# Mutational analysis of a minibinder against S-adenosylmethionine decarboxylase proenzyme

The target was a bacterial S-adenosylmethionine decarboxylase proenzyme.

Target sequence: MRALGRHLLCEYHGCDRELLNRPEAIRTHLLAAVTKAGATPVQDMVHAFSPHGVTGVVVIEESHFSIHTWPEYGYAAVDLFTCGETVDPWIAFEHLSRELRAASHSVIEMRRGLLPAPDGKLPHKPVV

Starting binder sequence: GKRLVLPVPYGKVSRIYHDGVKIYFDDDTVEVEYDGKTRILDIEDNRDLYLDENETFLYLDIEL

Backbone model:
Amino acid sequence: MRALGRHLLCEYHGCDRELLNRPEAIRTHLLAAVTKAGATPVQDMVHAFSPHGVTGVVVIEESHFSIHTWPEYGYAAVDLFTCGETVDPWIAFEHLSRELRAASHSVIEMRRGLLPAPDGKLPHKPVV
Amino acid sequence: GKRLVLPVPYGKVSRIYHDGVKIYFDDDTVEVEYDGKTRILDIEDNRDLYLDENETFLYLDIEL
């Protein structure tokens, strides 16, 4: 079996509450995490919810990074989905932990797109 | 000590990190690192691991 991608499901607790409610700061930190992980940003957006909370998404050549914040709880949920060999999403995880000033965190790394691969190679765009 | 009790989707989770506990999943082993100590558990020869009959979930019940 071989996976097409790696998906980090990140939980950040005890974060800086004011920071979690600043959409441009969230955008900046998410983009920096993309670059530090070795990924290539394609497009991004951020949305501020009323009365609190930010959602940020960065489309990368290697899939996506996203964040959802609950400033009222000091909590952020982050998705770091990557494919390819050159991106290390754990670097992005550690960067965001520092920048959000998380007091604690947990992460699960999932293998995504598990496919049979007799010689360990997967066709990227098979003909249908 | 600390006790770790959780189900994980079998074969789909490669790593867990939670408050200083690091867990690494390989094809047939689970490595648990905590407080400078490492335990390597074999899925087939275990008392701390249980794979359900449908091989959907691997249950961890680990004393750290």

All structures and binding effects reported here were computed, not measured.

## Mutant 1

Mutating binder lysine 12 to asparagine, serine 14 to glutamine, isoleucine 16 to glycine and tyrosine 17 to phenylalanine was a predicted impairment. Neither design could be placed reliably on the target, so contacts offered no explanation. The starting design remained the incumbent.

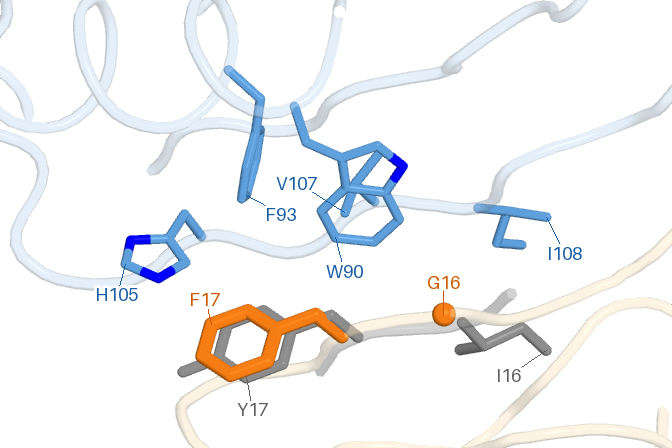
Tyrosine 17 to phenylalanine and isoleucine 16 to glycine (old side chains gray, new orange), with target Trp90, Val107 and Ile108 (blue). The close-ups each come from a single predicted structure, whose polar contacts are dashed; the discussion ignores those that don't recur across predictions.

## Mutant 2

The variant with lysine 12 to glutamate and glutamate 33 to isoleucine was predicted to bind about as well as the incumbent. Glu12 lay against target Met110 and formed a backbone hydrogen bond with target Arg111, while Ile33 made no persistent contact. Despite the defined pose, the mutations were not kept.

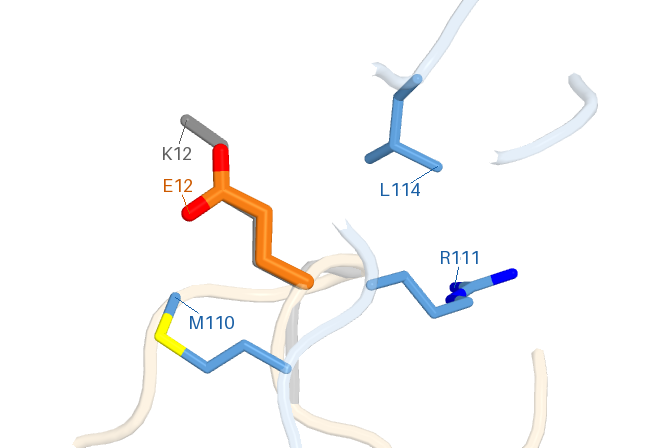
Lysine 12 to glutamate, with target Met110, Arg111 and Leu114.

## Mutant 3

The expected effect on affinity of isoleucine 16 to glutamate and aspartate 19 to asparagine was detrimental. The complex was too uncertain to show why.

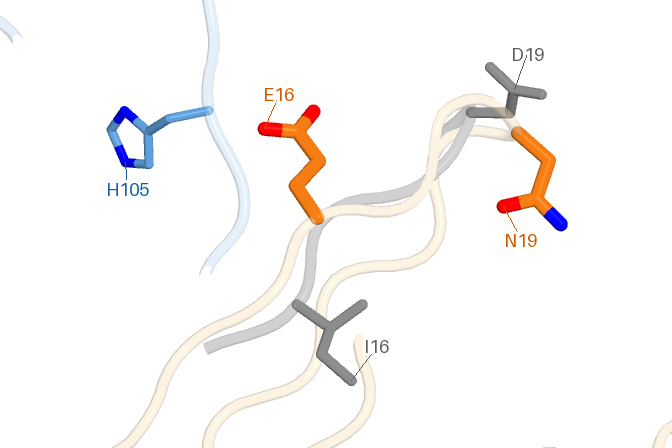
Isoleucine 16 to glutamate and aspartate 19 to asparagine, with target His105 and the old binder superimposed on the new pose.

## Mutant 4

Serine 14 to alanine with tyrosine 17 to glutamate was a predicted improvement, and the mutant became the incumbent. The binder's second strand now paired with a target strand, through backbone hydrogen bonds from Ala14 to target Glu109 and from Glu17 to target Val107. Ala14 also nestled against target Glu109 and Arg111, and Glu17 against target Trp90. The pairing plausibly explained the gain, although neither mutation was tested alone.

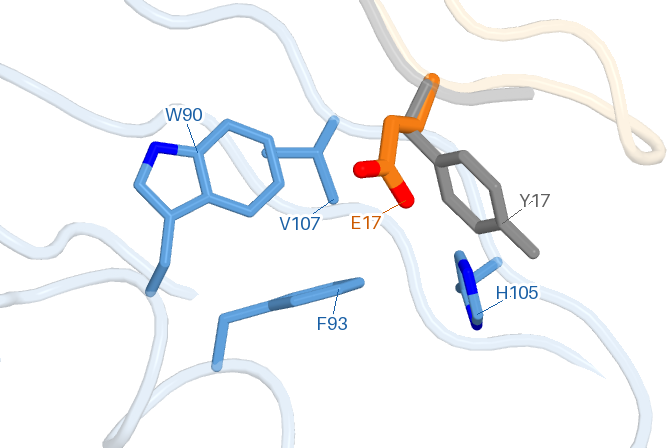
Tyrosine 17 to glutamate, with target Trp90, His105 and Val107.

## Mutant 5

The variant carrying alanine 14 to valine, arginine 15 to valine, isoleucine 16 to leucine and glutamate 17 to isoleucine had about the same modelled affinity and was not kept. Strand pairing persisted and Val15 added packing against target Glu109, but binder Val13 lost contact with target Met110, and both it and binder Phe25 lost hydrogen bonds to target Arg111. A more hydrophobic strand apparently offered no net advantage.

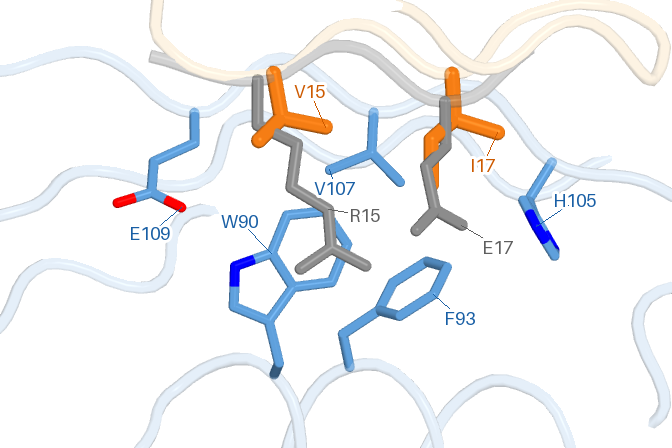
Glutamate 17 to isoleucine and arginine 15 to valine, with target Trp90, Val107 and Glu109.

## Mutant 6

The computed effect of lysine 12 to isoleucine and valine 13 to glycine was strongly detrimental. Both original residues had hydrogen-bonded to target Arg111, and Val13 had rested against target Ile108 and Met110. The mutant had no reliable binding mode, perhaps because glycine removed that packing and loosened the loop, though Ile12 may also have contributed.

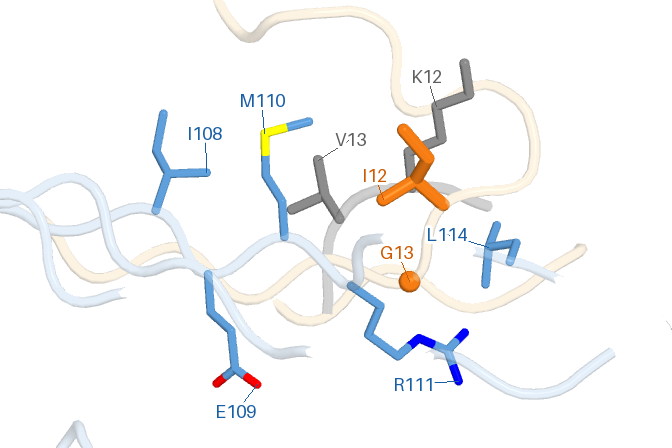
Valine 13 to glycine and lysine 12 to isoleucine, with target Ile108, Met110 and Arg111.

## Mutant 7

Arginine 15 to tyrosine with isoleucine 16 to valine was a predicted wash, and the incumbent stood. Like their predecessors, Tyr15 met target Trp90 and Val16 met target Ile108, suggesting some latitude in side-chain shape. Binder Glu17 exchanged its contact with target Trp90 for a hydrogen bond to target His105.

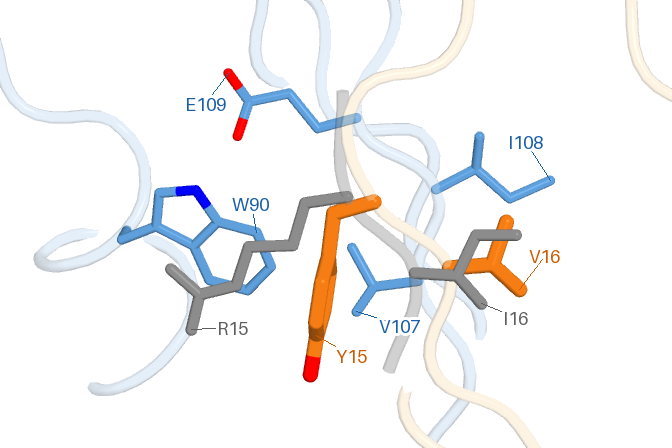
Arginine 15 to tyrosine and isoleucine 16 to valine, with target Trp90 and Ile108.

## Mutant 8

The variant combining valine 13 to glutamate, arginine 15 to proline, isoleucine 16 to valine and glutamate 17 to arginine was predicted to bind far worse. No dependable complex emerged. Arg15 had paired its backbone with target Glu109, and proline, which lacks an amide hydrogen and distorts strands, may have disrupted this. Its effect was not separable from the others.

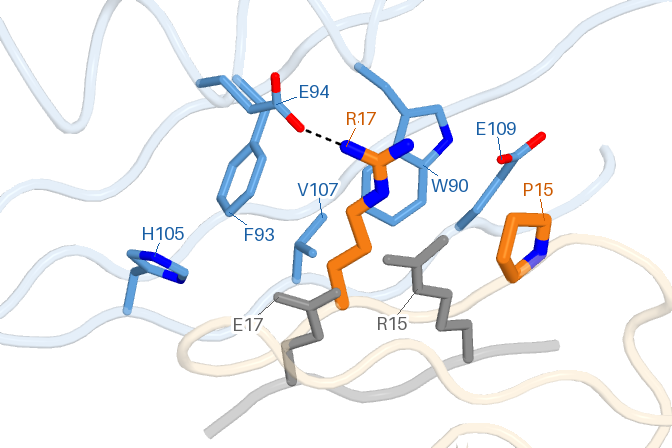
Glutamate 17 to arginine and arginine 15 to proline, with target Trp90, Val107 and Glu109.

## Mutant 9

The expected effect on affinity of proline 7 to valine and lysine 12 to arginine was strongly beneficial, and both were carried forward. Arg12 kept the backbone bond to target Arg111 and also reached target Leu114, while binder Glu17 gained a hydrogen bond to target His105. Position 7 stayed off the interface, but removing proline may have steadied the binder's first strand. Either mutation could have driven the gain.

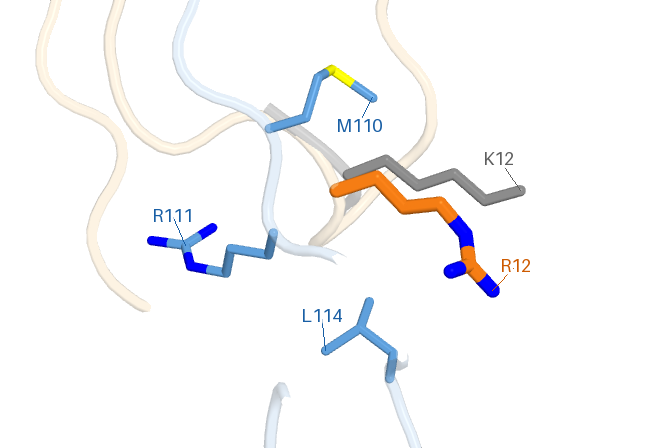
Lysine 12 to arginine, with target Met110, Arg111 and Leu114.

## Mutant 10

Together, tyrosine 10 to leucine, arginine 12 to tyrosine, glutamate 33 to valine and isoleucine 62 to methionine were a predicted improvement, giving a new incumbent. Tyr12 preserved the contacts with target Arg111 and Leu114, and Leu10 grazed the latter, which may suit less polar neighbours. Val33 and Met62 made no lasting target contact. Binder Val13 lost its packing against target Ile108 and Met110, as did binder His18 against target Ser106, so the contacts explained the gain only partly.

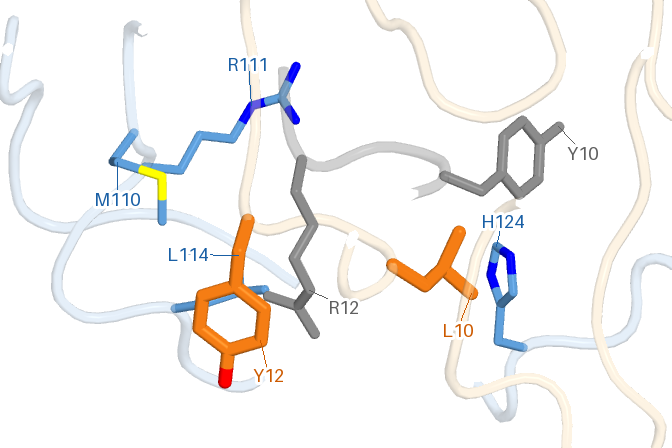
Arginine 12 to tyrosine and tyrosine 10 to leucine, with target Arg111, Leu114 and His124.

## Mutant 11

The variant with tyrosine 12 to isoleucine, alanine 14 to valine, glutamate 17 to histidine and glutamate 55 to glycine was computed to bind far worse. The incumbent's contacts, including those of Glu17 with target Trp90 and His105, gave way to an uncertain placement. Val14 had been tolerated in mutant 5, hinting that the cause lay elsewhere or in the combination.

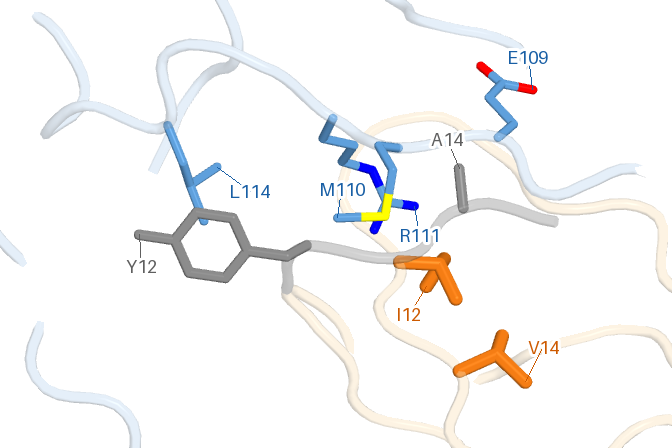
Alanine 14 to valine and tyrosine 12 to isoleucine, superimposed on the incumbent's pose, with target Glu109, Arg111 and Leu114.

## Mutant 12

The modelled effect of tyrosine 12 to arginine and glutamate 55 to threonine was strongly detrimental. Contacts did not account for it: Arg12 still engaged target Arg111 and Leu114, and position 55 remained outside the interface. Because Arg12 had served well earlier, the loss may partly have reflected a role for Glu55 within the binder.

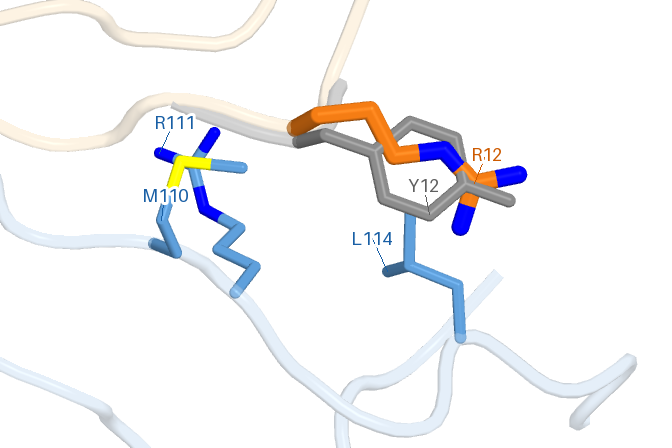
Tyrosine 12 to arginine, with target Met110, Arg111 and Leu114.

## Mutant 13

Leucine 10 to lysine with isoleucine 16 to asparagine was a large predicted impairment. Ile16 had leaned on target Ile108 and Leu10 had brushed target Leu114, whereas the mutant found no well-defined position. Polar side chains were probably poor partners for these aliphatic residues.

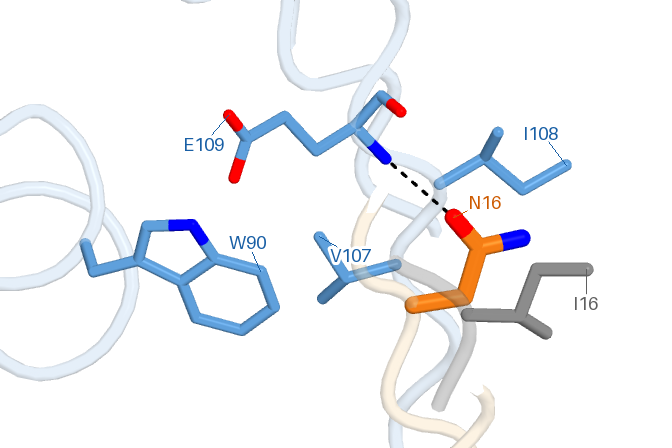
Isoleucine 16 to asparagine, with target Val107, Ile108 and Glu109.

## Mutant 14

The variant with alanine 14 to glutamate and glutamate 55 to tyrosine was expected to bind far worse. Glu14 stayed paired with target Glu109 and formed a salt bridge with target Arg111, but that arginine lost its hydrogen bonds to the backbone of binder Val13 and Phe25. The new charge may have diverted it, although replacing Glu55 could also have been responsible.

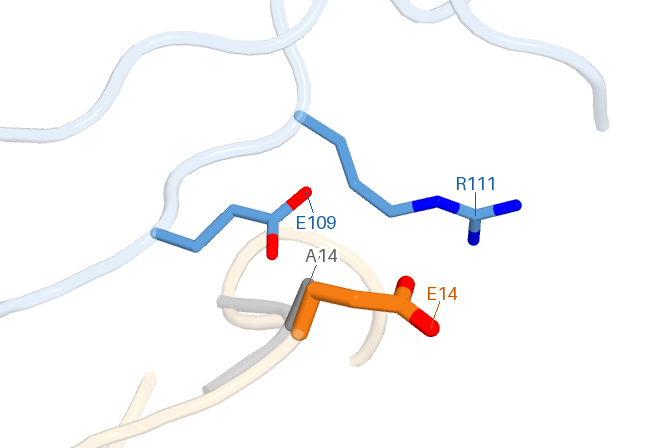
Alanine 14 to glutamate, with target Glu109 and Arg111.

## Mutant 15

The predicted effect on affinity of glutamate 17 to threonine and glutamate 44 to valine was strongly detrimental. Thr17 retained the backbone bond to target Val107 but lost target Trp90 and His105, plausibly because it was too short. Renewed packing by binder Val13 and His18 did not compensate. Val44 had no stable target contact, though an indirect effect remained possible.

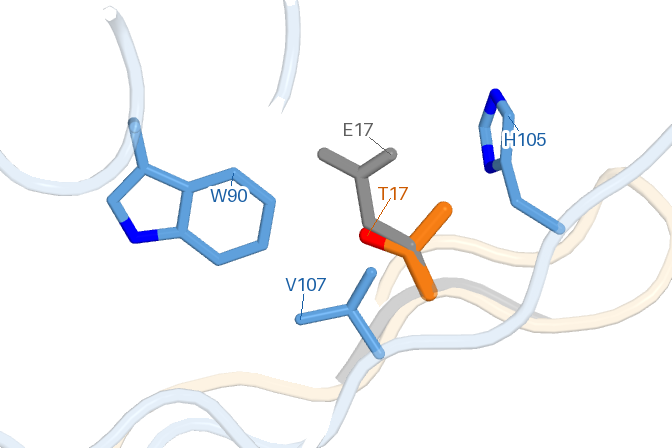
Glutamate 17 to threonine, with target Trp90, His105 and Val107.

## Mutant 16

Tyrosine 12 to leucine, alanine 14 to arginine, leucine 51 to valine and glutamate 55 to valine amounted to a large predicted impairment. Leu12 touched target Met110 instead of Leu114. Arg14 formed a salt bridge with target Glu109 but approached the like charge of target Arg6, and binder Val13 and Phe25 again lost their bonds to target Arg111. Repulsion and crowding were possible causes, as were the two mutations outside the interface.

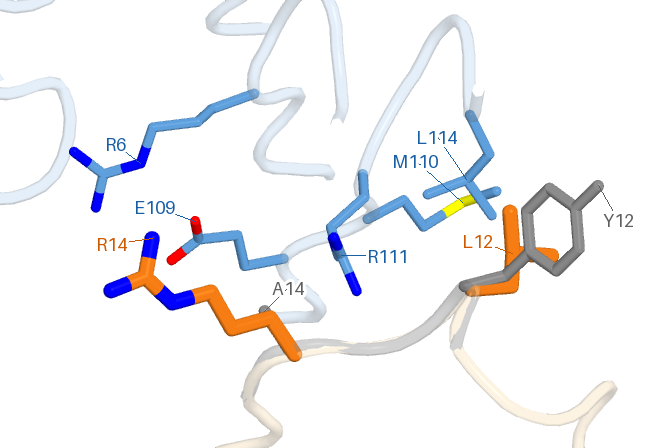
Alanine 14 to arginine and tyrosine 12 to leucine, with target Arg6, Glu109, Met110 and Arg111.

## Mutant 17

The variant with tyrosine 12 to lysine and glutamate 55 to tyrosine was predicted to bind worse. Lys12 maintained the contacts with target Arg111 and Leu114, and Tyr55 formed no persistent ones, leaving the decline unexplained.

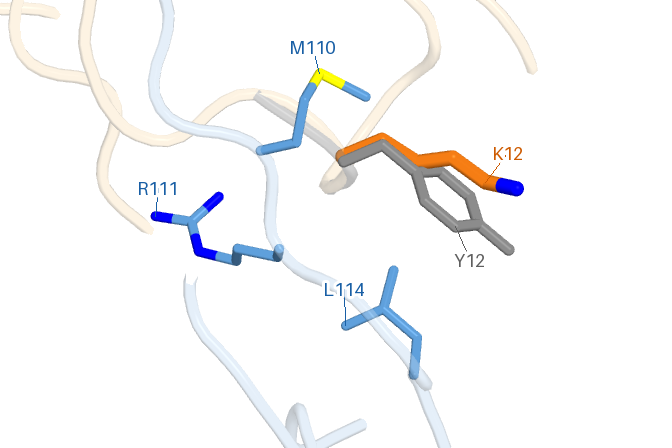
Tyrosine 12 to lysine, with target Met110, Arg111 and Leu114.

## Final design and target preferences

Mutant 10 was the best design, predicted to bind far better than the start. It had acquired Val7, Leu10, Tyr12, Ala14, Glu17, Val33 and Met62.

Final binder sequence: GKRLVLVVPLGYVARIEHDGVKIYFDDDTVEVVYDGKTRILDIEDNRDLYLDENETFLYLDMEL

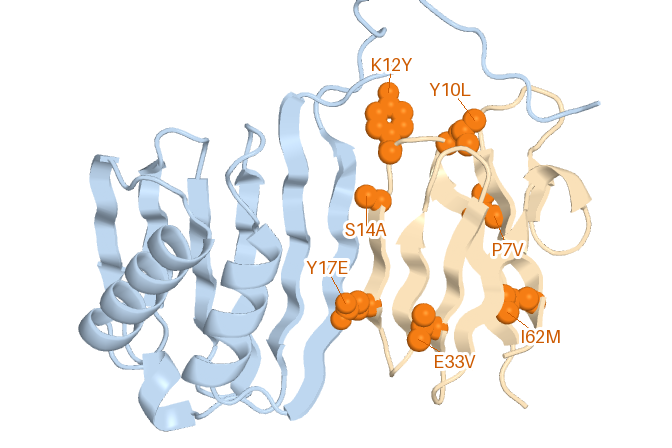
The final complex, with the target pale blue, the binder pale orange and side chains that differ from the start as orange spheres.

The predictions favored a binder whose residues 11 to 18 ran along target Ser106 to Arg111, held largely by backbone hydrogen bonds, with the backbone of binder Gly11, Tyr12, Val13 and Phe25 engaging target Arg111. The preferred side chains were a large one at position 12 reaching target Leu114, a small one at 14, an aliphatic one at 16 against target Ile108, and glutamate at 17 spanning target Trp90 and His105. Position 15 accepted arginine, valine or tyrosine against the same tryptophan.

The predictions disfavored designs with glycine or glutamate at binder position 13, either charge at 14 even when it made a salt bridge, proline at 15, polar residues at 16 or threonine at 17. Every mutant that replaced binder Glu55 also fared worse, although it lay outside the interface. Because mutations always came in groups, each of these preferences remained an inference.